# A nanobody against a Cryptosporangium anti-sigma factor antagonist

The starting design was a 114-residue nanobody (VHH) modelled against an anti-sigma factor antagonist from Cryptosporangium.

Target sequence: MRERQGRAVGARSATRSKPESFGRLRVTVDDREHYALVTVAGEVDVTTGSQLREPLHELVEQRKHRHVVDLREVTFLDSTGLGILVSDHKRLRDRDGSLHVVTVPGIVSRVFRLTGVDRVVPLVDTIEQAEEALGLSPNRP

Starting binder sequence: QVQLVESGGGLVQVGGSLRLSCVVSGSDLSLYINGWYRQAPGKRREMVADIYFNGTIYYAGSVKGRFTISRDNAKKTSYLQMNNVKPEDTGVYYCRLEFRRAYWGQGTQVTVSS

The two are predicted to dock like this:
Amino acid sequence: MRERQGRAVGARSATRSKPESFGRLRVTVDDREHYALVTVAGEVDVTTGSQLREPLHELVEQRKHRHVVDLREVTFLDSTGLGILVSDHKRLRDRDGSLHVVTVPGIVSRVFRLTGVDRVVPLVDTIEQAEEALGLSPNRP
Amino acid sequence: QVQLVESGGGLVQVGGSLRLSCVVSGSDLSLYINGWYRQAPGKRREMVADIYFNGTIYYAGSVKGRFTISRDNAKKTSYLQMNNVKPEDTGVYYCRLEFRRAYWGQGTQVTVSS
């Protein structure tokens, strides 16, 4: 009969950082006076895409036709995510509205450039630049 | 440095016509999404018309069929032909270029009188 000897083992940090974060997406809507700010964090793919698509559709149904979508915290974006943004752009233009996408240099902006989506969907570097593109004065509280 | 200068604004009677021009310096017009926007007093600036890189044109519903945006890339000039103008067309009209950031002209006043 083999007997186990108990030994205190020090805490070990996990070697995998976040397996549960695959396919995870967070979308936050901030309804501002002249546009809706949609902040996106995590991964946009076929499994998470509805979490982005649905808020964008709801904003249009609420007659909020100026969208600023902040993708700076997006870590993955595939053809599903690109298609959602192109569709939102076209829907907004049909309603005298606009879509501006906030990115930083990196994998997301590279995907836009490689696919040519940046020639359809306006990209800016900051929320302030999106506001400038909308013709809004800088908001000085 | 990119600069935009609008011209052609003024007084126009209801039902009349006016052509606005926007001359671009410091870059080529063809490199940008080019648009015309307008602002009435106390209202937000709104899109009137846009031309995209691929030549796709969008119009505000309120001006569709009455206004025409066009461009002459050799002259670096954007045009807004305004036909059958209405009192609600009164405002300051701005030329806009966009790629990664926006550039705006100083605007030209259009006043529609009865």

Residues are numbered sequentially along each chain, without an antibody numbering scheme. All structures were computer models, and all effects on binding were predicted from them rather than measured.

The binder's CDR2 sat against helical residues of the target. Binder D50, Y52 and Y58 gathered around target R93, with Y52 also touching target H89 and V120, while binder F53 leaned on target R119. In CDR3, R96 and E98 hydrogen-bonded to target H100, and R100 and R101 formed salt bridges with target D125 and E132, respectively. Framework residues R44, R45, G61 and W104 extended the footprint.

A script chose the mutations. Each variant was made from, and compared with, the best design at that point, called the parent.

## Y to V at position 58

Changing Y to V at position 58 gave a large predicted loss. The CDR2 tyrosine had rested against target R93, and with valine the binder could not be placed reliably. An aromatic ring offers arginine a broad surface, which the short, branched valine probably could not supply.

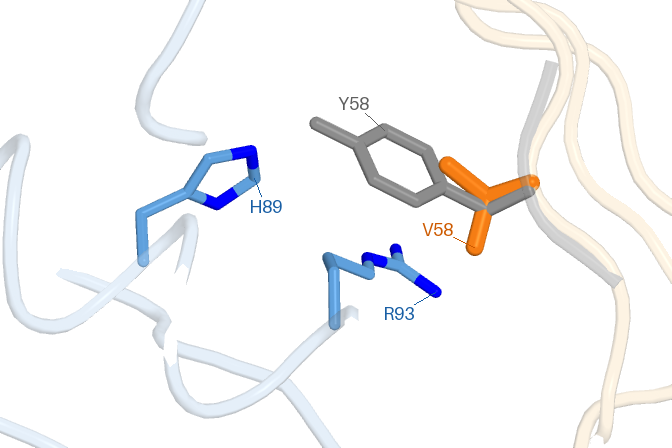
Y to V at position 58, overlaid on the parent's pose, with the old side chain gray, the new one orange, and target H89 and R93 blue. The close-ups each come from a single predicted structure, whose polar contacts are dashed; some don't hold up in repeat predictions, and the text doesn't count them.

## F to T at position 53

The mutation of F to T at position 53, in CDR2, was predicted to be advantageous. Phenylalanine had lain against target R119, whereas the smaller, more polar threonine only grazed it. Reduced contact does not by itself explain a gain, although it suggested that the ring was dispensable. This variant became the parent.

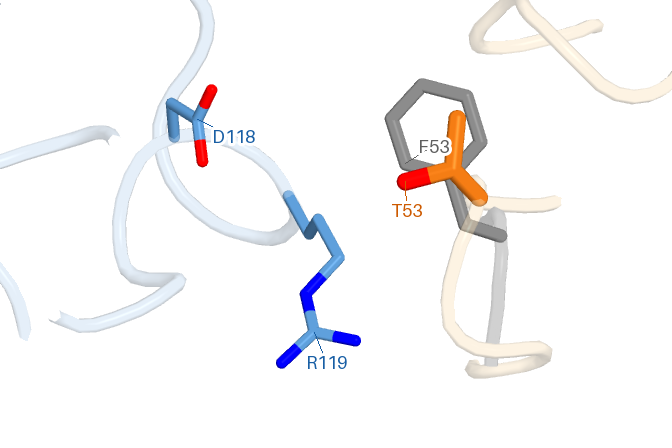
F to T at position 53, beside target D118 and R119.

## Y to I at position 58

Predicted affinity decreased sharply with Y to I at position 58. In the new parent, the tyrosine hydrogen-bonded to target H89 as well as lying against R93, but the variant had no dependable binding mode. Isoleucine is larger than valine yet likewise lacks a ring and a hydroxyl, so hydrophobicity alone appeared insufficient here.

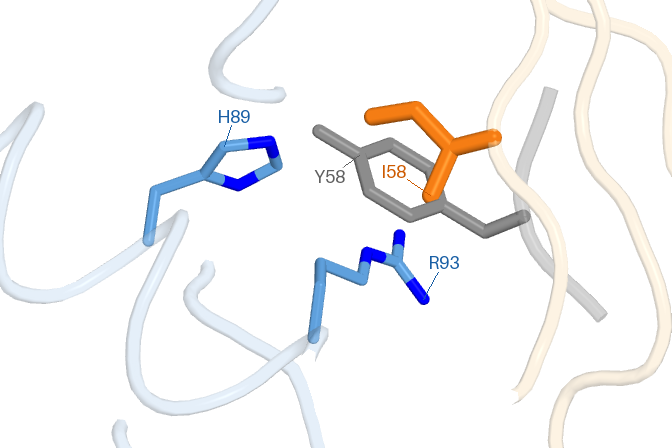
Y to I at position 58, with target H89 and R93.

## T to F at position 53 and R to N at position 100

Together, T to F at position 53 and R to N at position 100 were computed to be strongly unfavorable. The first restored the original ring near target R119, and the second removed the CDR3 charge that had paired with target D125. The modelled complex was uncertain, and this variant alone could not apportion the loss between the mutations.

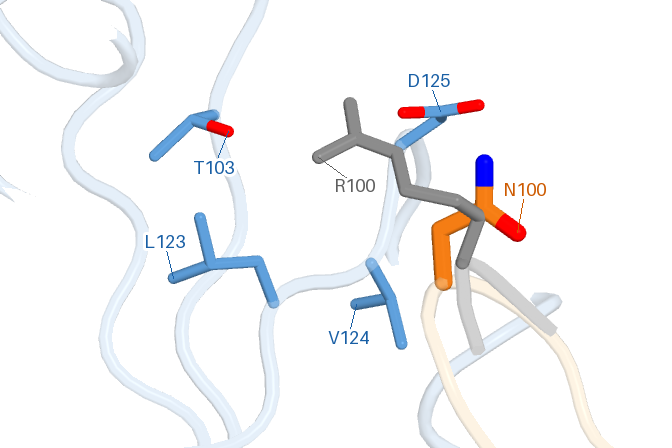
R to N at position 100 in the double variant, overlaid on the parent's pose near target T103, L123, V124 and D125.

## D to Y at position 50

D to Y at position 50 was predicted to be very damaging. The CDR2 aspartate had formed a salt bridge with target R93, and no trustworthy arrangement emerged without it. Although other binder tyrosines contacted that arginine, a ring here removed its countercharge and may also have crowded the site.

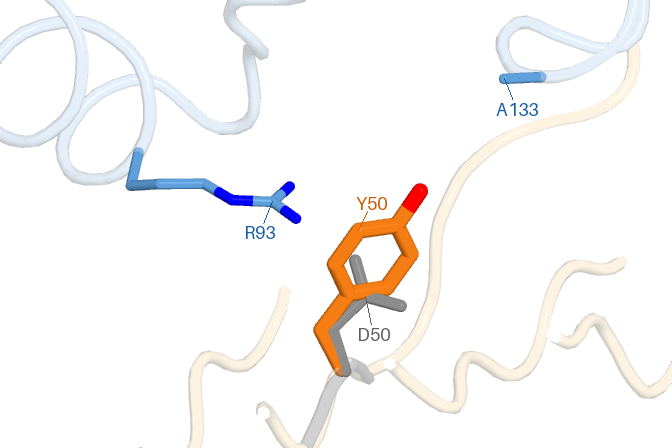
D to Y at position 50, superimposed on the parent's pose with target R93 and A133.

## R to N at position 100

On its own, R to N at position 100 produced a large predicted loss. Asparagine is neutral and much shorter than arginine, so it could not reproduce the salt bridge to D125 in a target loop, and the binder's placement became uncertain. This mutation was therefore sufficient for a loss like that of the earlier double variant, without any change at position 53.

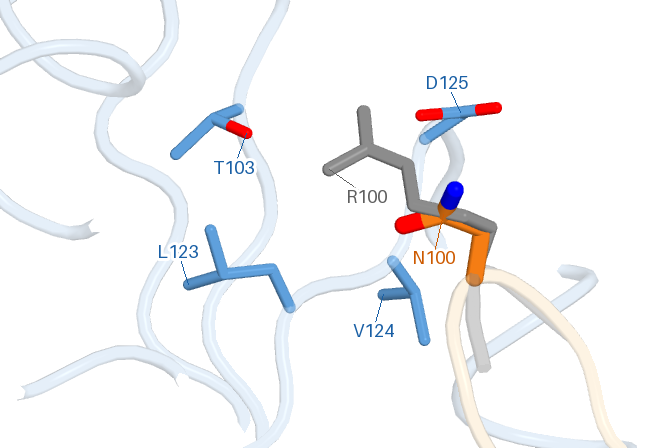
R to N at position 100, laid onto the parent's pose beside target T103, L123, V124 and D125.

## Y to K at position 52

The change of Y to K at position 52 was predicted to be severely harmful. This CDR2 tyrosine had nestled against target H89 and V120 while hydrogen-bonding to R93. The lysine variant yielded no convincing complex. Plausibly, it both gave up the ring's packing and brought a positive charge close to target R93 and R119.

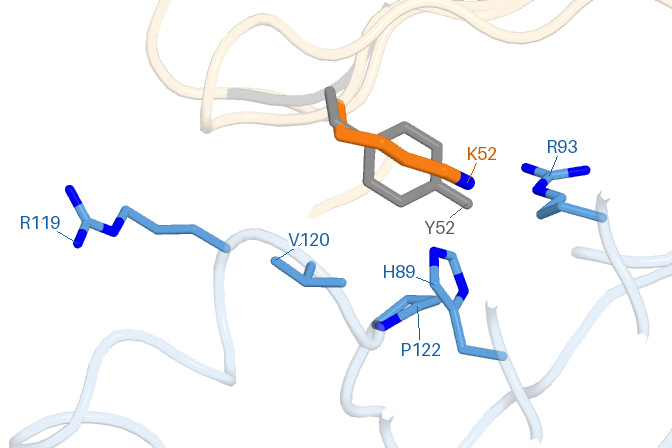
Y to K at position 52, overlaid on the parent's pose among target H89, R93, R119, V120 and P122.

## R to H at position 100

With R to H at position 100, predicted affinity decreased greatly. The parent's arginine had paired with target D125, whereas the variant could not be positioned with confidence. Histidine has less reach and is mostly uncharged at neutral pH, which probably made it a poor partner for the aspartate.

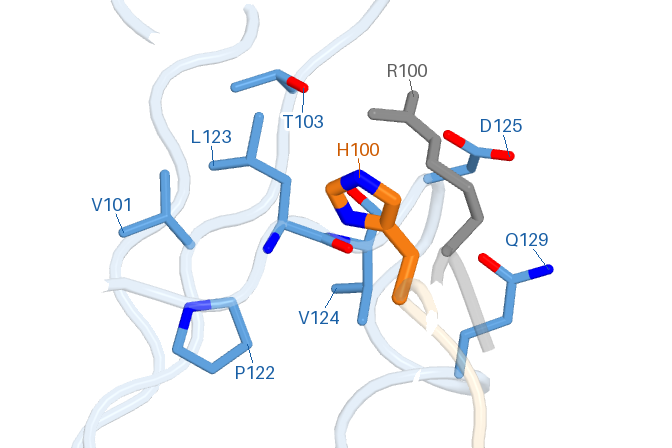
R to H at binder position 100, shown on the parent's pose with target residues including T103, L123, D125 and Q129.

## N to L at position 54

N to L at position 54 was computed to be highly unfavorable. The CDR2 asparagine had only brushed target V120, yet the leucine variant lacked a reliable fit. So marginal a contact does not explain the loss. One possibility is that the loop's shape depended on a small polar residue here.

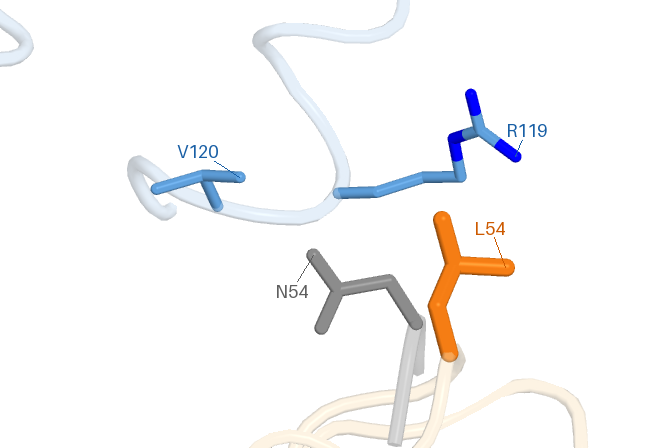
N to L at position 54, superimposed on the parent's pose near target R119 and V120.

## R to S at position 101

A large predicted loss followed R to S at position 101. This CDR3 arginine had lain along Q129 and formed a salt bridge with E132, both in a target helix. Serine offers neither the length nor the charge for those interactions, which may be why the variant's binding mode was unresolved.

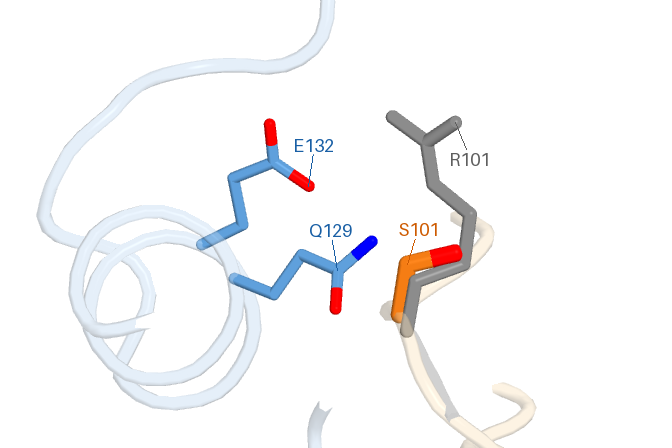
R to S at position 101, laid onto the parent's pose with target Q129 and E132.

## D to W at position 50

D to W at position 50 was predicted to be very harmful. Tryptophan could not replace the salt bridge to target R93, and no credible complex was obtained. Since both tyrosine and tryptophan added bulk while removing charge, the two explanations could not be separated.

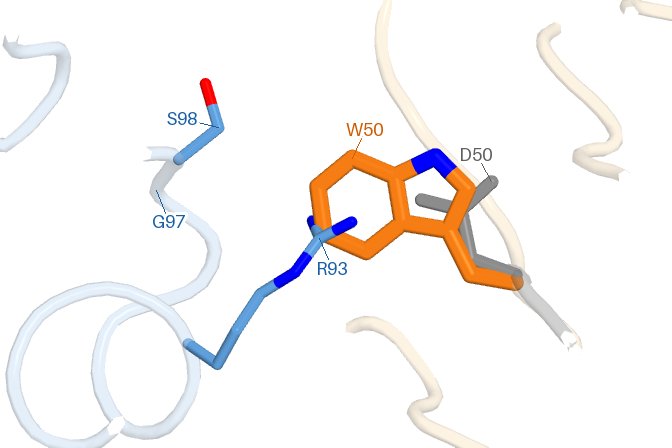
D to W at position 50, overlaid on the parent's pose near target R93, G97 and S98.

## Y to N at position 59 and R to Y at position 100

Combining Y to N at position 59 with R to Y at position 100 decreased predicted affinity steeply. In the parent, Y59 of CDR2 had skimmed target D96, and R100 had paired with target D125. The variant's interface was too uncertain to interpret. Earlier results made the missing arginine a likely cause, but neither mutation was tested alone.

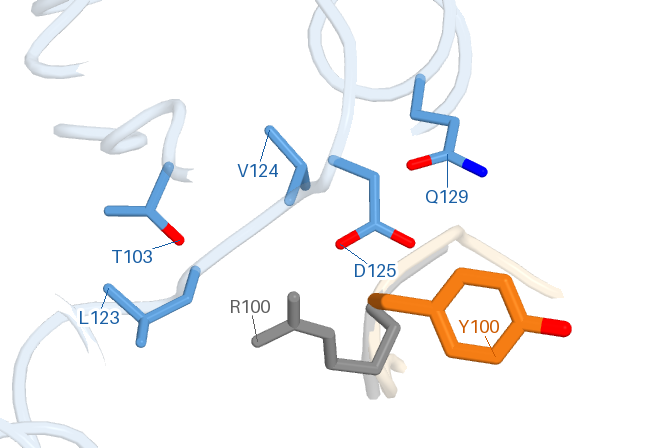
R to Y at position 100 in the double variant, shown on the parent's pose with target T103, L123, V124, D125 and Q129.

## R to I at position 96

The mutation of R to I at position 96 was computed to be strongly unfavorable. This CDR3 arginine had hydrogen-bonded to the backbone of target A133, and the variant found no well-defined placement. Isoleucine's side chain cannot donate a hydrogen bond, so the loss may reflect that missing link, though an effect on the binder's own loop was also possible.

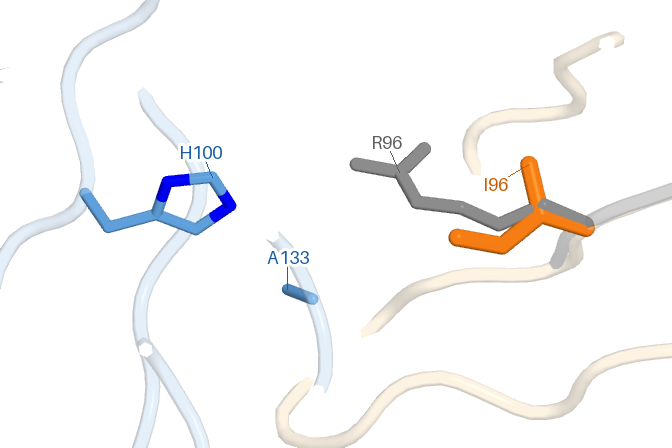
R to I at binder position 96, overlaid on the parent's pose beside target H100 and A133.

## R to I at position 100

R to I at position 100 was predicted to be highly damaging. A hydrocarbon side chain replaced the salt-bridge partner of target D125, leaving the complex poorly defined. Polar, aromatic and aliphatic replacements had now all accompanied large losses, consistent with a need for arginine's charge and reach.

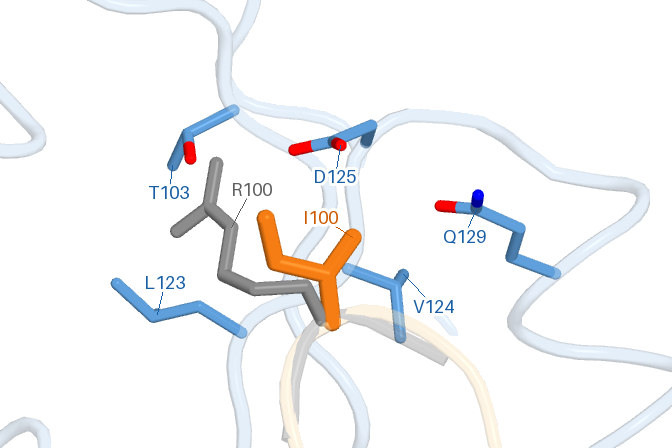
R to I at position 100, superimposed on the parent's pose with target T103, L123, V124, D125 and Q129.

## E to L at position 98

Predicted affinity increased with E to L at position 98. The CDR3 glutamate had hydrogen-bonded to target H100, whereas leucine settled against target P122 and A133. Both are nonpolar, and covering them with a hydrophobic side chain was probably worth more than a hydrogen bond from a carboxylate, which is costly to withdraw from water. The variant, carrying T53 and L98, became the parent.

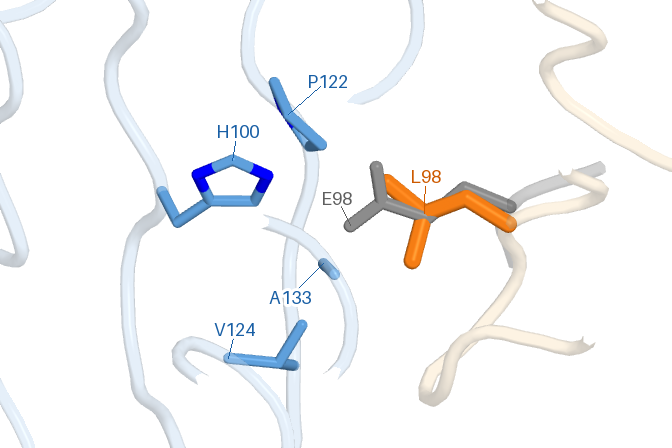
E to L at position 98, among target H100, P122, V124 and A133.

## T to L at position 53 and N to D at position 54

The paired mutations T to L at position 53 and N to D at position 54 brought a predicted gain. Previously, T53 had made only glancing contact with target R119, and N54 with target R119 and V120. Now L53 lay against R119, its main chain hydrogen-bonding to that residue's backbone and side chain, while D54 pressed against V120. Elsewhere, binder Y58 lost its packing against target H89.

The loop appeared to sit more closely on the target, and the aspartate's charge may have suited the nearby arginine, although no salt bridge was seen. Neither mutation could be credited separately. Both were carried forward into the new parent.

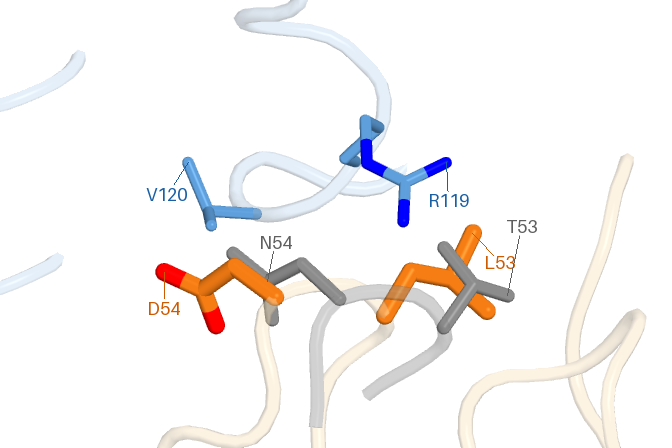
T to L at position 53 and N to D at position 54, with target R119 and V120.

## R to P at position 100

R to P at position 100 caused a large predicted loss. In this parent, the arginine paired with target D125, hydrogen-bonded to target T103, and met target L123 through both packing and a hydrogen bond between backbones. The variant could not be docked convincingly. Proline lacks a charge and a backbone NH and also constrains the chain, so it probably disturbed side-chain and main-chain recognition together.

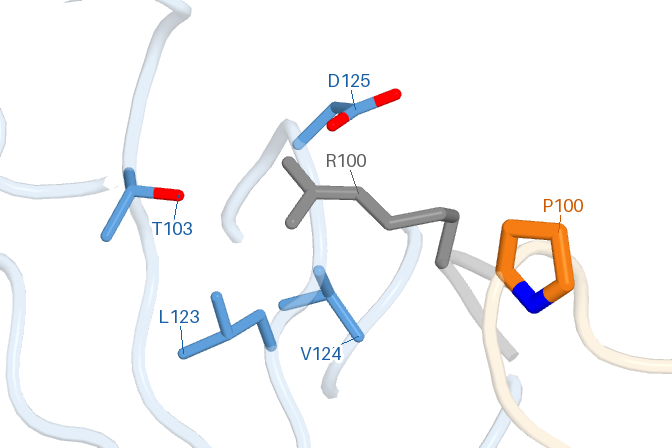
R to P at position 100, laid onto the parent's pose near target T103, L123, V124 and D125.

## Y to I at position 59

Y to I at position 59 was predicted to be tolerated, with essentially no change. Like tyrosine, isoleucine made only faint contact with target D96, suggesting that the ring contributed little to the interface. A hydrogen bond appeared between binder R44 and target H34 without evident benefit, and the parent was retained.

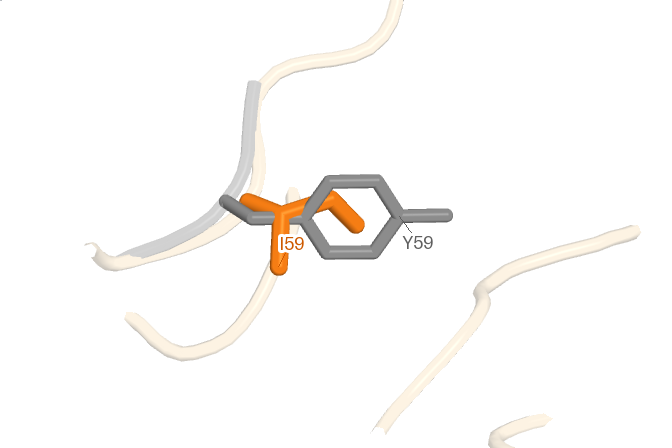
Y to I at position 59, with no target residue close enough to be drawn.

## The resulting design

The best design differed from the start by F to L at position 53, N to D at position 54 and E to L at position 98. It showed a large predicted gain over the starting nanobody, and its interface was modelled with confidence.

Final binder sequence: QVQLVESGGGLVQVGGSLRLSCVVSGSDLSLYINGWYRQAPGKRREMVADIYLDGTIYYAGSVKGRFTISRDNAKKTSYLQMNNVKPEDTGVYYCRLLFRRAYWGQGTQVTVSS

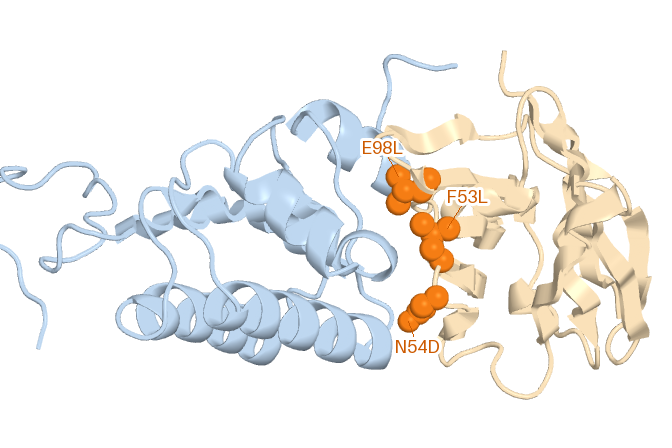
The whole final complex, with the target pale blue, the binder pale orange, and the side chains that differ from the start as orange spheres.

## What the target asks of a binder

The predictions favored complementary charges on both sides of the site. In CDR2, this meant a small acidic residue at position 50 facing target R93, supported by tyrosines at 52 and 58. In CDR3, it meant arginines at 100 and 101 reaching target D125 and E132, and another at 96 hydrogen-bonding to the backbone of target A133.

Around these anchors, the predictions favored leucine at 98 against target P122 and A133, and the combination of leucine at 53 and aspartate at 54 against target R119 and V120. Threonine was also preferred to phenylalanine at 53, and position 59 accepted isoleucine.

The changes to avoid, on this computed evidence, were bulky aromatics at 50, lysine at 52, branched aliphatic residues at 58, and shorter or neutral replacements for the CDR3 arginines. Leucine at 54 was also disfavored, a reminder that a residue with little target contact is not necessarily free to vary.